# Shaping a small binder against a DUF4238 domain

A phenylalanine projects from a helix near the amino terminus of a DUF4238 domain-containing protein from Chlamydiia. Beside it runs a strand that ends in acidic residues, and a loop from much later in the chain completes the site. This protein is the target for a 65-residue binder. All structures and effects described here come from computation, and none has been measured experimentally.

Target sequence: MRFALTKDHLDFFYRHHYIEFEELLSPDEVEALLSGIEEVLSKRIKSSWTPEAVYRAGYNIWSENPSVKKVALSSHLAEIASQLSKERTLRLAFDQVLYGAPSETPLFAEPRTLKTLSSVQPVICGLILTLKNDEAFEDPQPKKPGNATFFSPRHPLSFDYLSQNLSTIQYLIVYTGDKALYVHTPTDPHTHVLKKQSYVFGDRLGSSHPIVIKP

Starting binder: MRALVLSARLIVLPDGSERLAVTLRADDGTIIADSGPPPNPSPDYVGRRARVWREGDRLEVRLED

Folding the sequences together gives this model.
């Protein structure tokens, strides 16, 4: 870790429910992750990419590519999430590719939170890594590749930007607590996928939701 | 100069220090982007008018009515 989180960083996260880091991944790490994502999605999507198709297919991809797995299970990223959330043990709940391209409708009709997007609960913390941004976007201070935003489960997330005139690739990692349960969540487009993975009450999570950090 | 603050983001750098990244619209419509160490305290700037200048490397942002 190049630095320890300060009290000011933690206070900011407590007050605002997010915190942004610049260049949390190096350019080489970004390139490797992008390549891994493209490899998995090329197998899962046979047509042109759209925000909807990538959201549908880009769920739980980490186990299918070593470069993606390395980032999804990164103890460095999990340590930051652990400090921000004040939770000592975290499991990977899921990973999700986010793709931006021009579309007539937004990916979601309303803003979401991690809680409303996840059928693995409890949700403790999440982060979005920016991997590719459209240089032509009119924001004169766009997020750079390698930047990360961490956020709490109740932080409002708008994905409207994914339907704009941009070619954007981002990678979402969501952490759950020591014990996770399937909770049918109608607002989660992936809730049906997890329904087939029943959890017996009181069971510890298996390899599908690995521990990424513990004391 | 005088401007409307369109965006203001607090960003943690790789060394753990912070920068305030702002996007401004000057009165003539020109869009200006700038960043520097944040002031302490750092108020909510977005949607407010401000005077903005540099003193050395430090970005100064002072809100106005």
């Amino acid at each position: 870790m190049r630095f320890a989180l300060t009290k000011d960083h933690l206070d900011f996260f407590y007050r605002h429910h997010y915190i942004e880091f610049e260049e949390l991944l190096s350019p080489d790490e970004v390139e490797a992750l992008l390549s891994g994502i493209e490899e998995v999605l090329s197998k899962r999507i046979k047509s042109s990419w759209t925000p909807e198709a990538v959201y549908r297919a880009g769920y739980n991809i980490w186990s299918e590519n070593p470069s993606v797995k390395k980032v999804a299970l990164s103890s460095h990223l999990a340590e930051i999430a652990s400090q921000l959330s004040k939770e000592r043990t975290l499991r990977l709940a899921f990973d999700q590719v986010l793709y931006g391209a021009p579309s007539e409708t937004p990916l979601f009709a309303e803003p979401r939170t991690l809680k409303t997007l996840s059928s693995v609960q409890p949700v403790i913390c999440g982060l979005i890594l920016t991997l590719k941004n459209d240089e032509a976007f009119e924001d004169p201070q766009p997020k750079k590749p390698g930047n990360a935003t961490f956020f709490s489960p109740r932080h409002p997330l708008s994905f409207d930007y994914l339907s704009q005139n941009l070619s954007t690739i981002q990678y979402l990692i969501v952490y759950t607590g020591d014990k996770a349960l399937y909770v049918h969540t109608p607002t989660d487009p992936h809730t049906h996928v997890l329904k087939k993975q029943s959890y017996v009450f009181g069971d510890r999570l298996g390899s599908s939701h690995p521990i990424v950090i513990k004391p | 100069m005088r401007a409307l603050v369109l965006s203001a983001r607090l960003i943690v750098l790789p060394d753990g220090s912070e920068r305030l990244a702002v996007t401004l619209r000057a009165d003539d419509g020109t869009i200006i982007a700038d960043s520097g160490p944040p002031p302490n305290p750092s108020p909510d700037y977005v949607g407010r008018r401000a005077r903005v200048w540099r003193e050395g490397d430090r970005l100064e942002v002072r809100l106005e009515d």

The phenylalanine is the target's F12, which shares its helical region with H9, R15 and H16. The binder's first strand pairs with the target strand Y18 to F21, while its second and third strands reach the target loop P140 to K143. Each candidate is compared with the parent sequence, the best design so far, and every change names a binder residue.

## The paired strands and their surroundings

The candidate G16P has reduced predicted binding and is set aside. At the start of the binder's second strand, G16 makes a backbone hydrogen bond to the target's H9. Proline loses this bond and rests against the target's F3. Its ring also restricts the backbone, which may suit this position poorly.

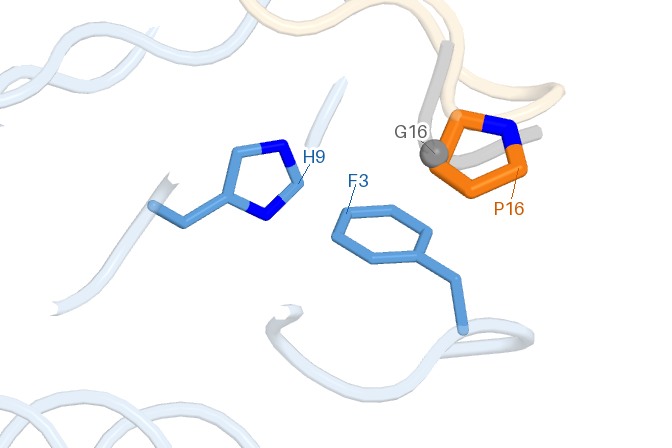
G16P beside target F3 and H9, with the old side chain in gray, the new one in orange and target residues in blue. Only one of the repeated predictions is pictured each time, with dashes for its possible hydrogen bonds; a bond that most other predictions lack is treated as absent in the text.

With L10F and A33S together, computed binding goes up, and both enter the parent sequence. In the first strand, L10 touches only the target's F12, whereas F10 also reaches I19 and forms a backbone hydrogen bond to Y18. In the third strand, S33 keeps alanine's contact with the target's P140 but loses Q141. The broader reach of the aromatic ring is a plausible cause, although the pair leaves the credit uncertain.

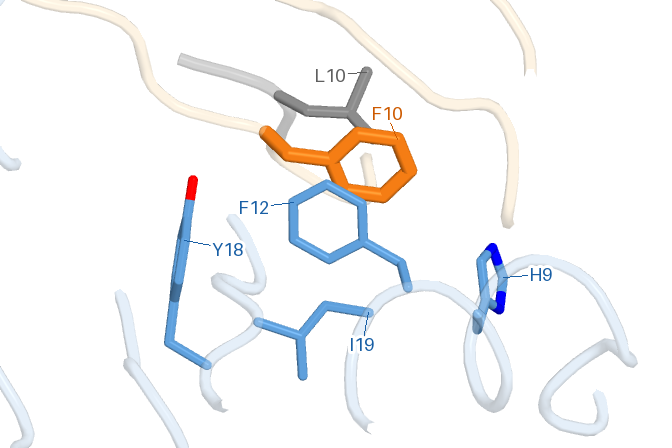
L10F with target H9, F12, Y18 and I19.

V12I leaves predicted binding essentially unchanged, so valine stays. Both side chains sit among the target's F3, H9, I19 and F21, and both preserve the backbone hydrogen bonds to E20 and E22. Valine and isoleucine are branched, strand-favoring residues, and the extra carbon finds no new partner.

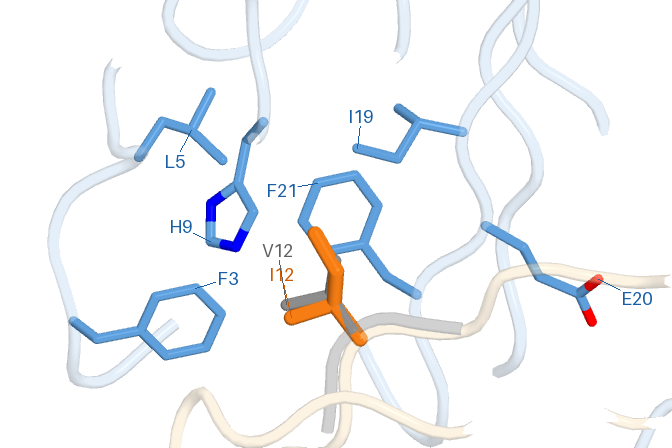
V12I among target F3, H9, I19, E20 and F21.

Computed binding goes down with R9K, which is not kept. Like arginine, lysine forms a salt bridge with the target's E20 and a hydrogen bond to the backbone of Q141, but its charge now lies close to the target's K143. Binder F10 also loses its bond to Y18. Arginine spreads its charge over a broad, flat group and may tolerate this positive neighbor better.

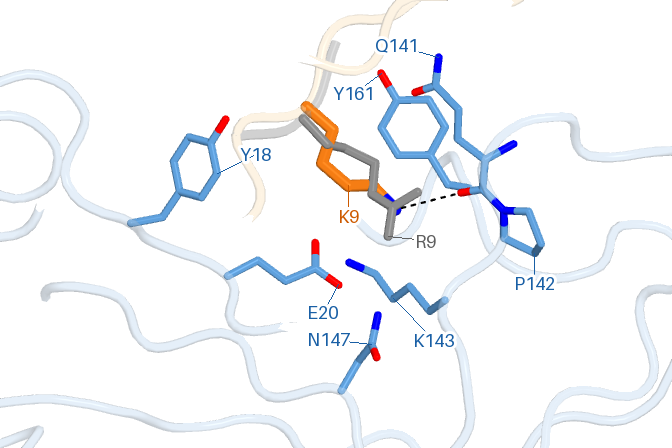
R9K near target E20, Q141 and K143.

Combining I11Y, L13Y and P14V greatly reduces predicted binding, and the parent sequence stands. The three original residues, running from the first strand into a loop, all lie against the target's E22, and I11 also touches E20. The candidate has no reliably modelled placement on the target, so the damage cannot be traced to one change.

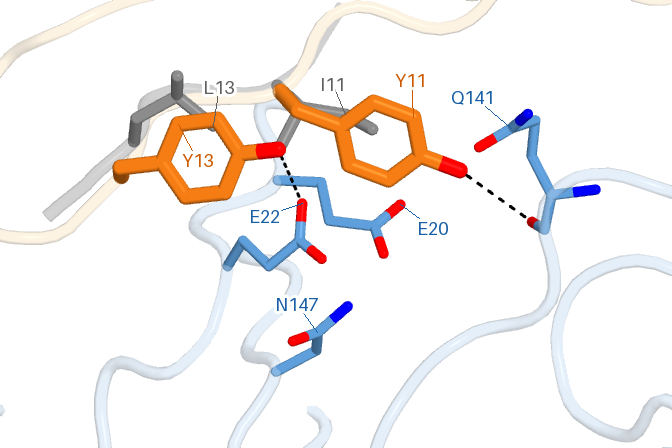
I11Y and L13Y near target E20, E22 and Q141.

F10Y with V12M sends computed binding sharply down, and the pair is discarded. These positions normally cover the target's F12 and I19 and the patch around F3 and F21. With an added hydroxyl at one and a longer, flexible chain at the other, the model cannot settle on how the proteins meet.

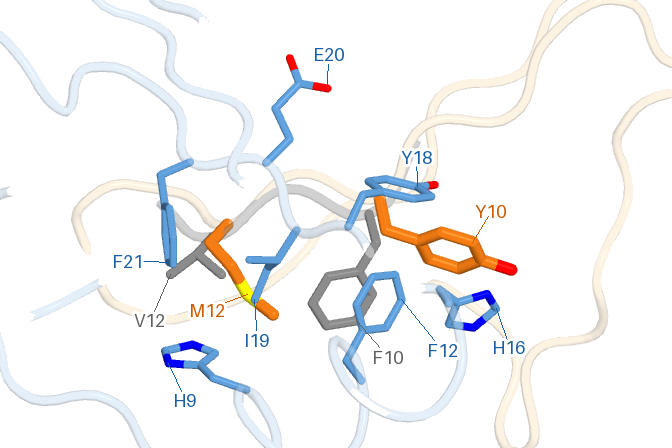
V12M and F10Y with target H9, F12, I19 and F21.

## The face against the target helix

Predicted binding is reduced by F10I, so the ring stays. Isoleucine still touches the target's F12 but loses the contact with I19 and the backbone bond to Y18. Like the original leucine, it appears too short to span the helix and the strand.

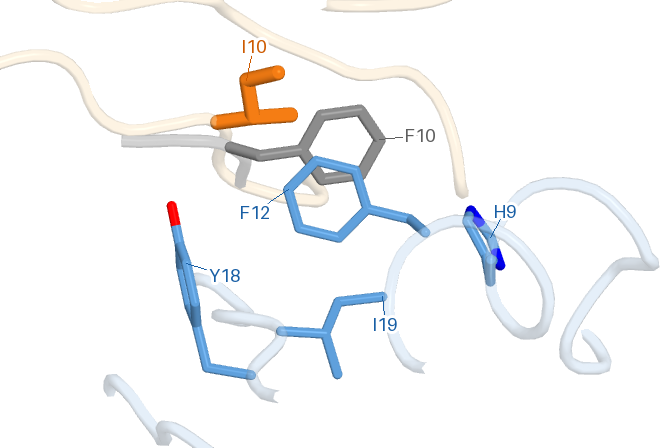
F10I beside target H9, F12, Y18 and I19.

F10Y alone improves predicted binding and joins the parent sequence. Tyrosine retains phenylalanine's contacts, adds packing against the target's Y18 and pairs its backbone with E20. No hydrogen bond is evident for the hydroxyl itself, so the gain may come from better seating of the ring and strand. This result also points to V12M, alone or in combination, as the trouble in the earlier pair.

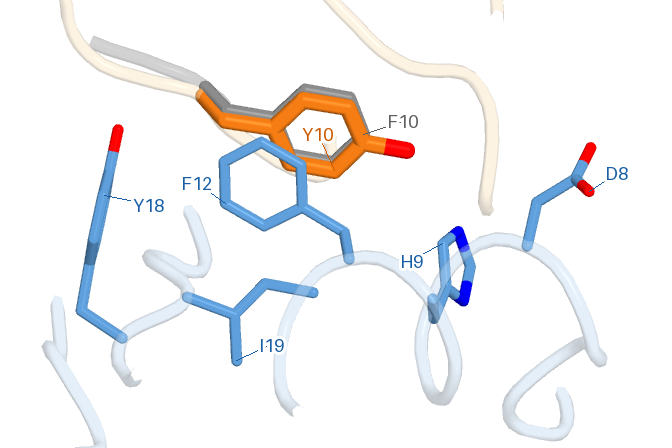
F10Y with target D8, H9, F12, Y18 and I19.

For D44A, computed binding goes down and the change is dropped. D44, in a binder loop, hydrogen bonds to the target's H16, while alanine makes no lasting contact. Losing that polar link is the likely cost, and a new bond from binder R19 to the target's Q141 does not offset it.

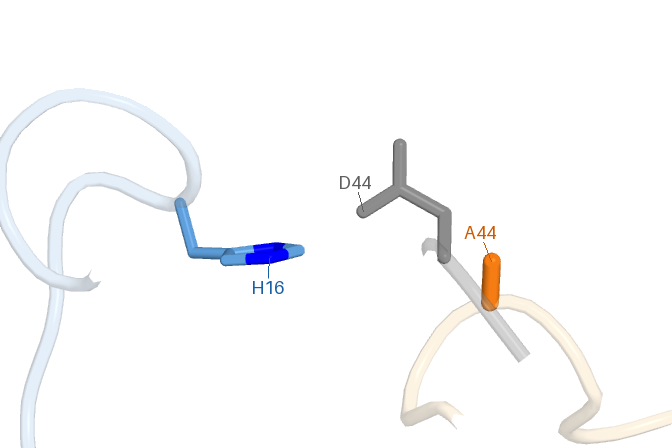
D44A beside target H16.

E18A raises computed binding and is carried forward. In the second strand, E18 packs against the target's H9 and hydrogen bonds to it. Alanine gives up both interactions, and binder V22 loses its backbone bond to Q141. The contacts do not explain the gain, though a glutamate can cost more to strip of water than its hydrogen bond repays.

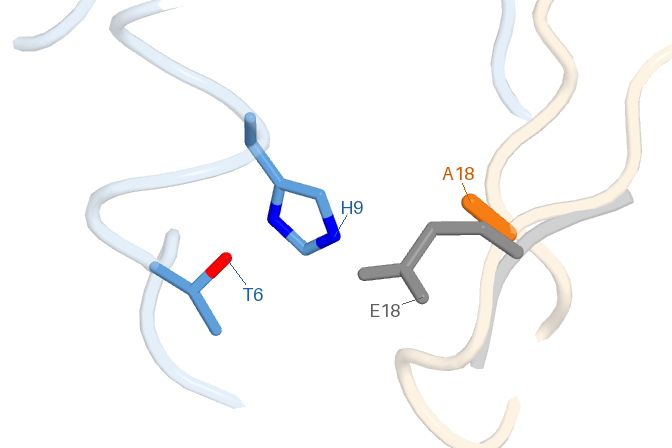
E18A near target T6 and H9.

Predicted binding is greatly reduced when S7P, G16E and P43K are combined, and none is retained. Position 7 has no steady target contact before or after. E16 keeps the backbone bond to the target's H9 and adds contact with F3, while K43 loses proline's faint touch on H16. Binder Y10 also loses its hold on Y18. Proline may distort the first strand, or glycine's flexibility may be missed, but these effects cannot be separated.

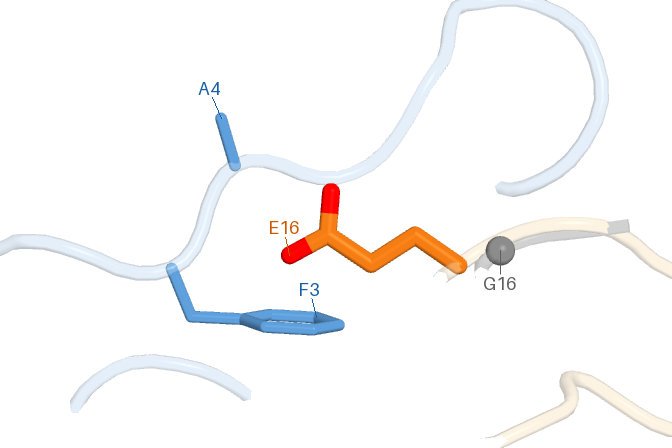
G16E beside target F3 and A4.

The candidate with S7A, A8M and L13H shows improved predicted binding and becomes the parent sequence. A7, like serine, makes no steady target contact. M8 keeps alanine's backbone bond to the target's Y18 and extends a nonpolar side chain onto F12. H13 replaces leucine's packing on the target's E22 with a hydrogen bond, a natural match for a carboxylate. Either new interaction could contribute, and the gain comes despite the loss of the binder's Y10 contacts with Y18 and its D44 bond to H16.

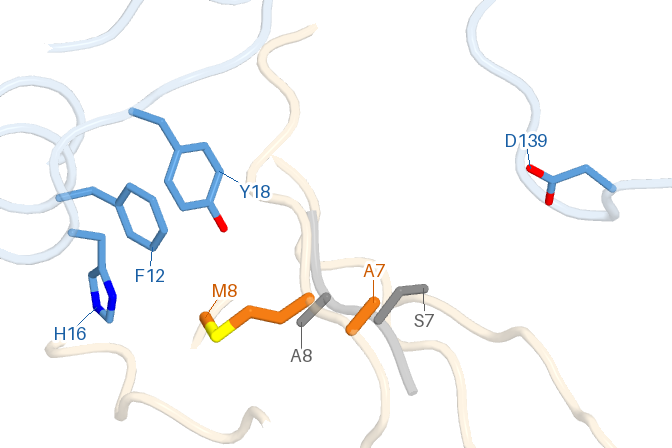
A8M and S7A near target F12, H16 and Y18.

## The acidic edge and the helix rim

With I11E, computed binding falls steeply, so isoleucine remains. I11 lies against the target's E20 and E22, and glutamate puts a third negative charge between them. The salt bridge from binder R19 to E22 disappears as well. Charge repulsion is the most likely explanation.

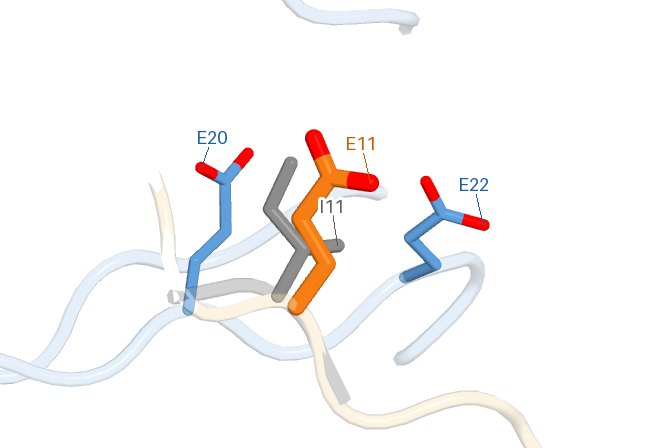
I11E beside target E20 and E22.

P41I also brings a large reduction in predicted binding and is left behind. In its binder loop, P41 packs against the target's R15, which isoleucine only grazes. Binder M8 gains contact with H16, to no net benefit. Proline probably helps hold the loop in a shape that fits the helix.

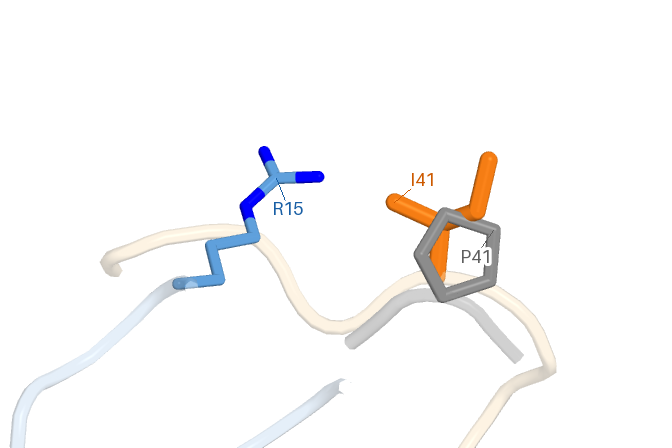
P41I against target R15.

Changing R19K and L20N together drives computed binding far down, and neither is adopted. From the second strand, R19 forms a salt bridge with the target's E22 and a hydrogen bond to Q141. Lysine loses both, merely brushing Q141. N20 loses leucine's light contact with the target's F12, and binder M8 and S42 also come away from that ring. Both the polar link and the nonpolar cover suffer, so neither change can be singled out.

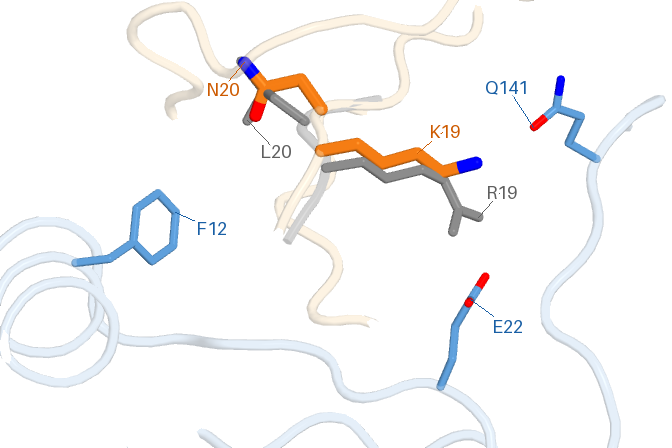
R19K and L20N with target F12, E22 and Q141.

## The center of the first strand

R9E with I11Y leaves predicted binding greatly reduced, and the parent sequence is retained. The original residues engage the target's E20, E22, Q141 and K143, but the candidate yields no dependable bound arrangement. Reversing the charge that faces E20 should be unfavorable. However, I11Y also appears in an earlier candidate that could not be placed, so its bulk may share the blame.

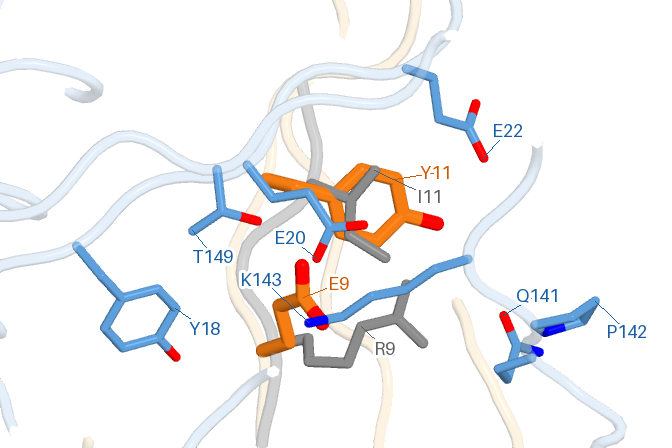
R9E and I11Y laid onto the parent's pose, near target E20, E22, Q141 and K143.

Computed binding drops markedly with Y10R, and tyrosine stays. Y10 packs against the target's H9, F12 and I19 and pairs its backbone with E20. Arginine keeps only the F12 contact, and binder M8 loses its own. Length alone seems insufficient here, since a flexible, charged chain does not reproduce the ring's fit.

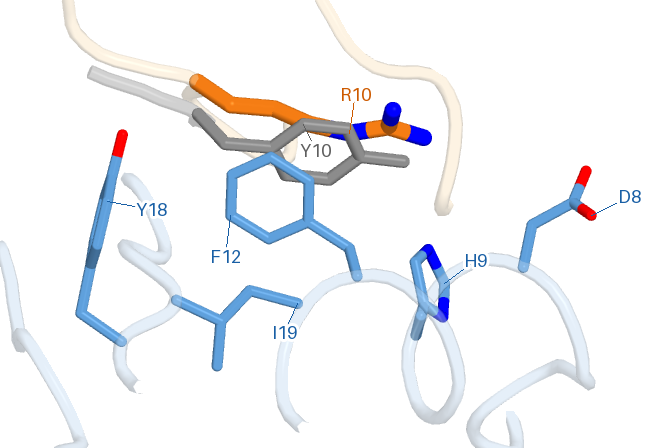
Y10R among target H9, F12, Y18 and I19.

M8P with D34S greatly reduces predicted binding and is not carried forward. P8 keeps the backbone bond to the target's Y18 but loses methionine's packing on F12. Position 34, in the third strand, only skims the target's Q141 with either residue. Binder R19 and A21 lose their Q141 contacts, while S33 gains a hydrogen bond there. Proline in the paired strand is the likelier cause, though it is not tested alone.

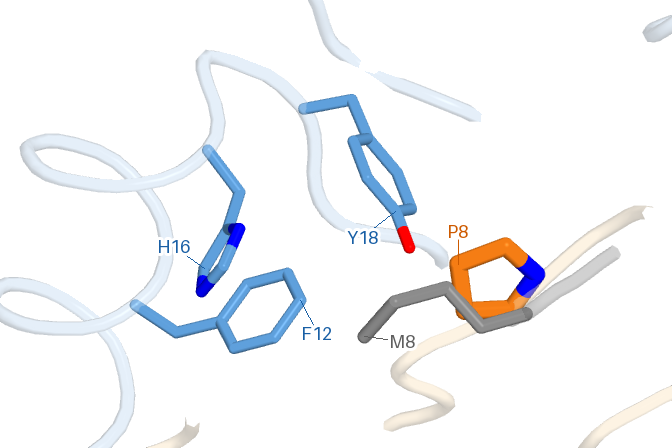
M8P beside target F12, H16 and Y18.

## What the target favors

The best design carries S7A, A8M, L10Y, L13H, E18A and A33S. Its predicted binding is greatly improved over the start, and its interface is modelled with confidence.

Final binder: MRALVLAMRYIVHPDGSARLAVTLRADDGTIISDSGPPPNPSPDYVGRRARVWREGDRLEVRLED

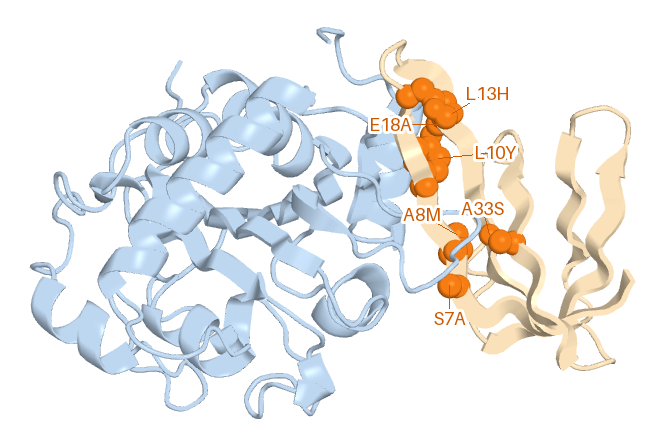
The whole final complex, with the target in pale blue, the binder in pale orange and side chains that differ from the start as orange spheres.

The predictions favor a binder whose first strand pairs with the target's Y18, E20 and E22. On the nonpolar side, binder position 10 needs an aromatic ring, preferably tyrosine, spanning the target's F12 and I19. Position 12 suits valine or isoleucine against F3 and F21. Methionine at position 8 adds cover over F12, although its benefit is seen only alongside other changes.

On the polar side, the models favor arginine at binder position 9 facing the target's E20, and uncharged isoleucine at 11. Arginine at 19 and histidine at 13 complement E22, with support only from combined changes. Around the rim, the binder does best keeping G16, P41 and D44, with alanine at 18.

The predictions argue against negative charge beside the target's acidic pair, and against aliphatic or charged replacements for the ring at binder position 10. More tentatively, they disfavor tyrosine at 11, methionine at 12 and proline at 7 or 8.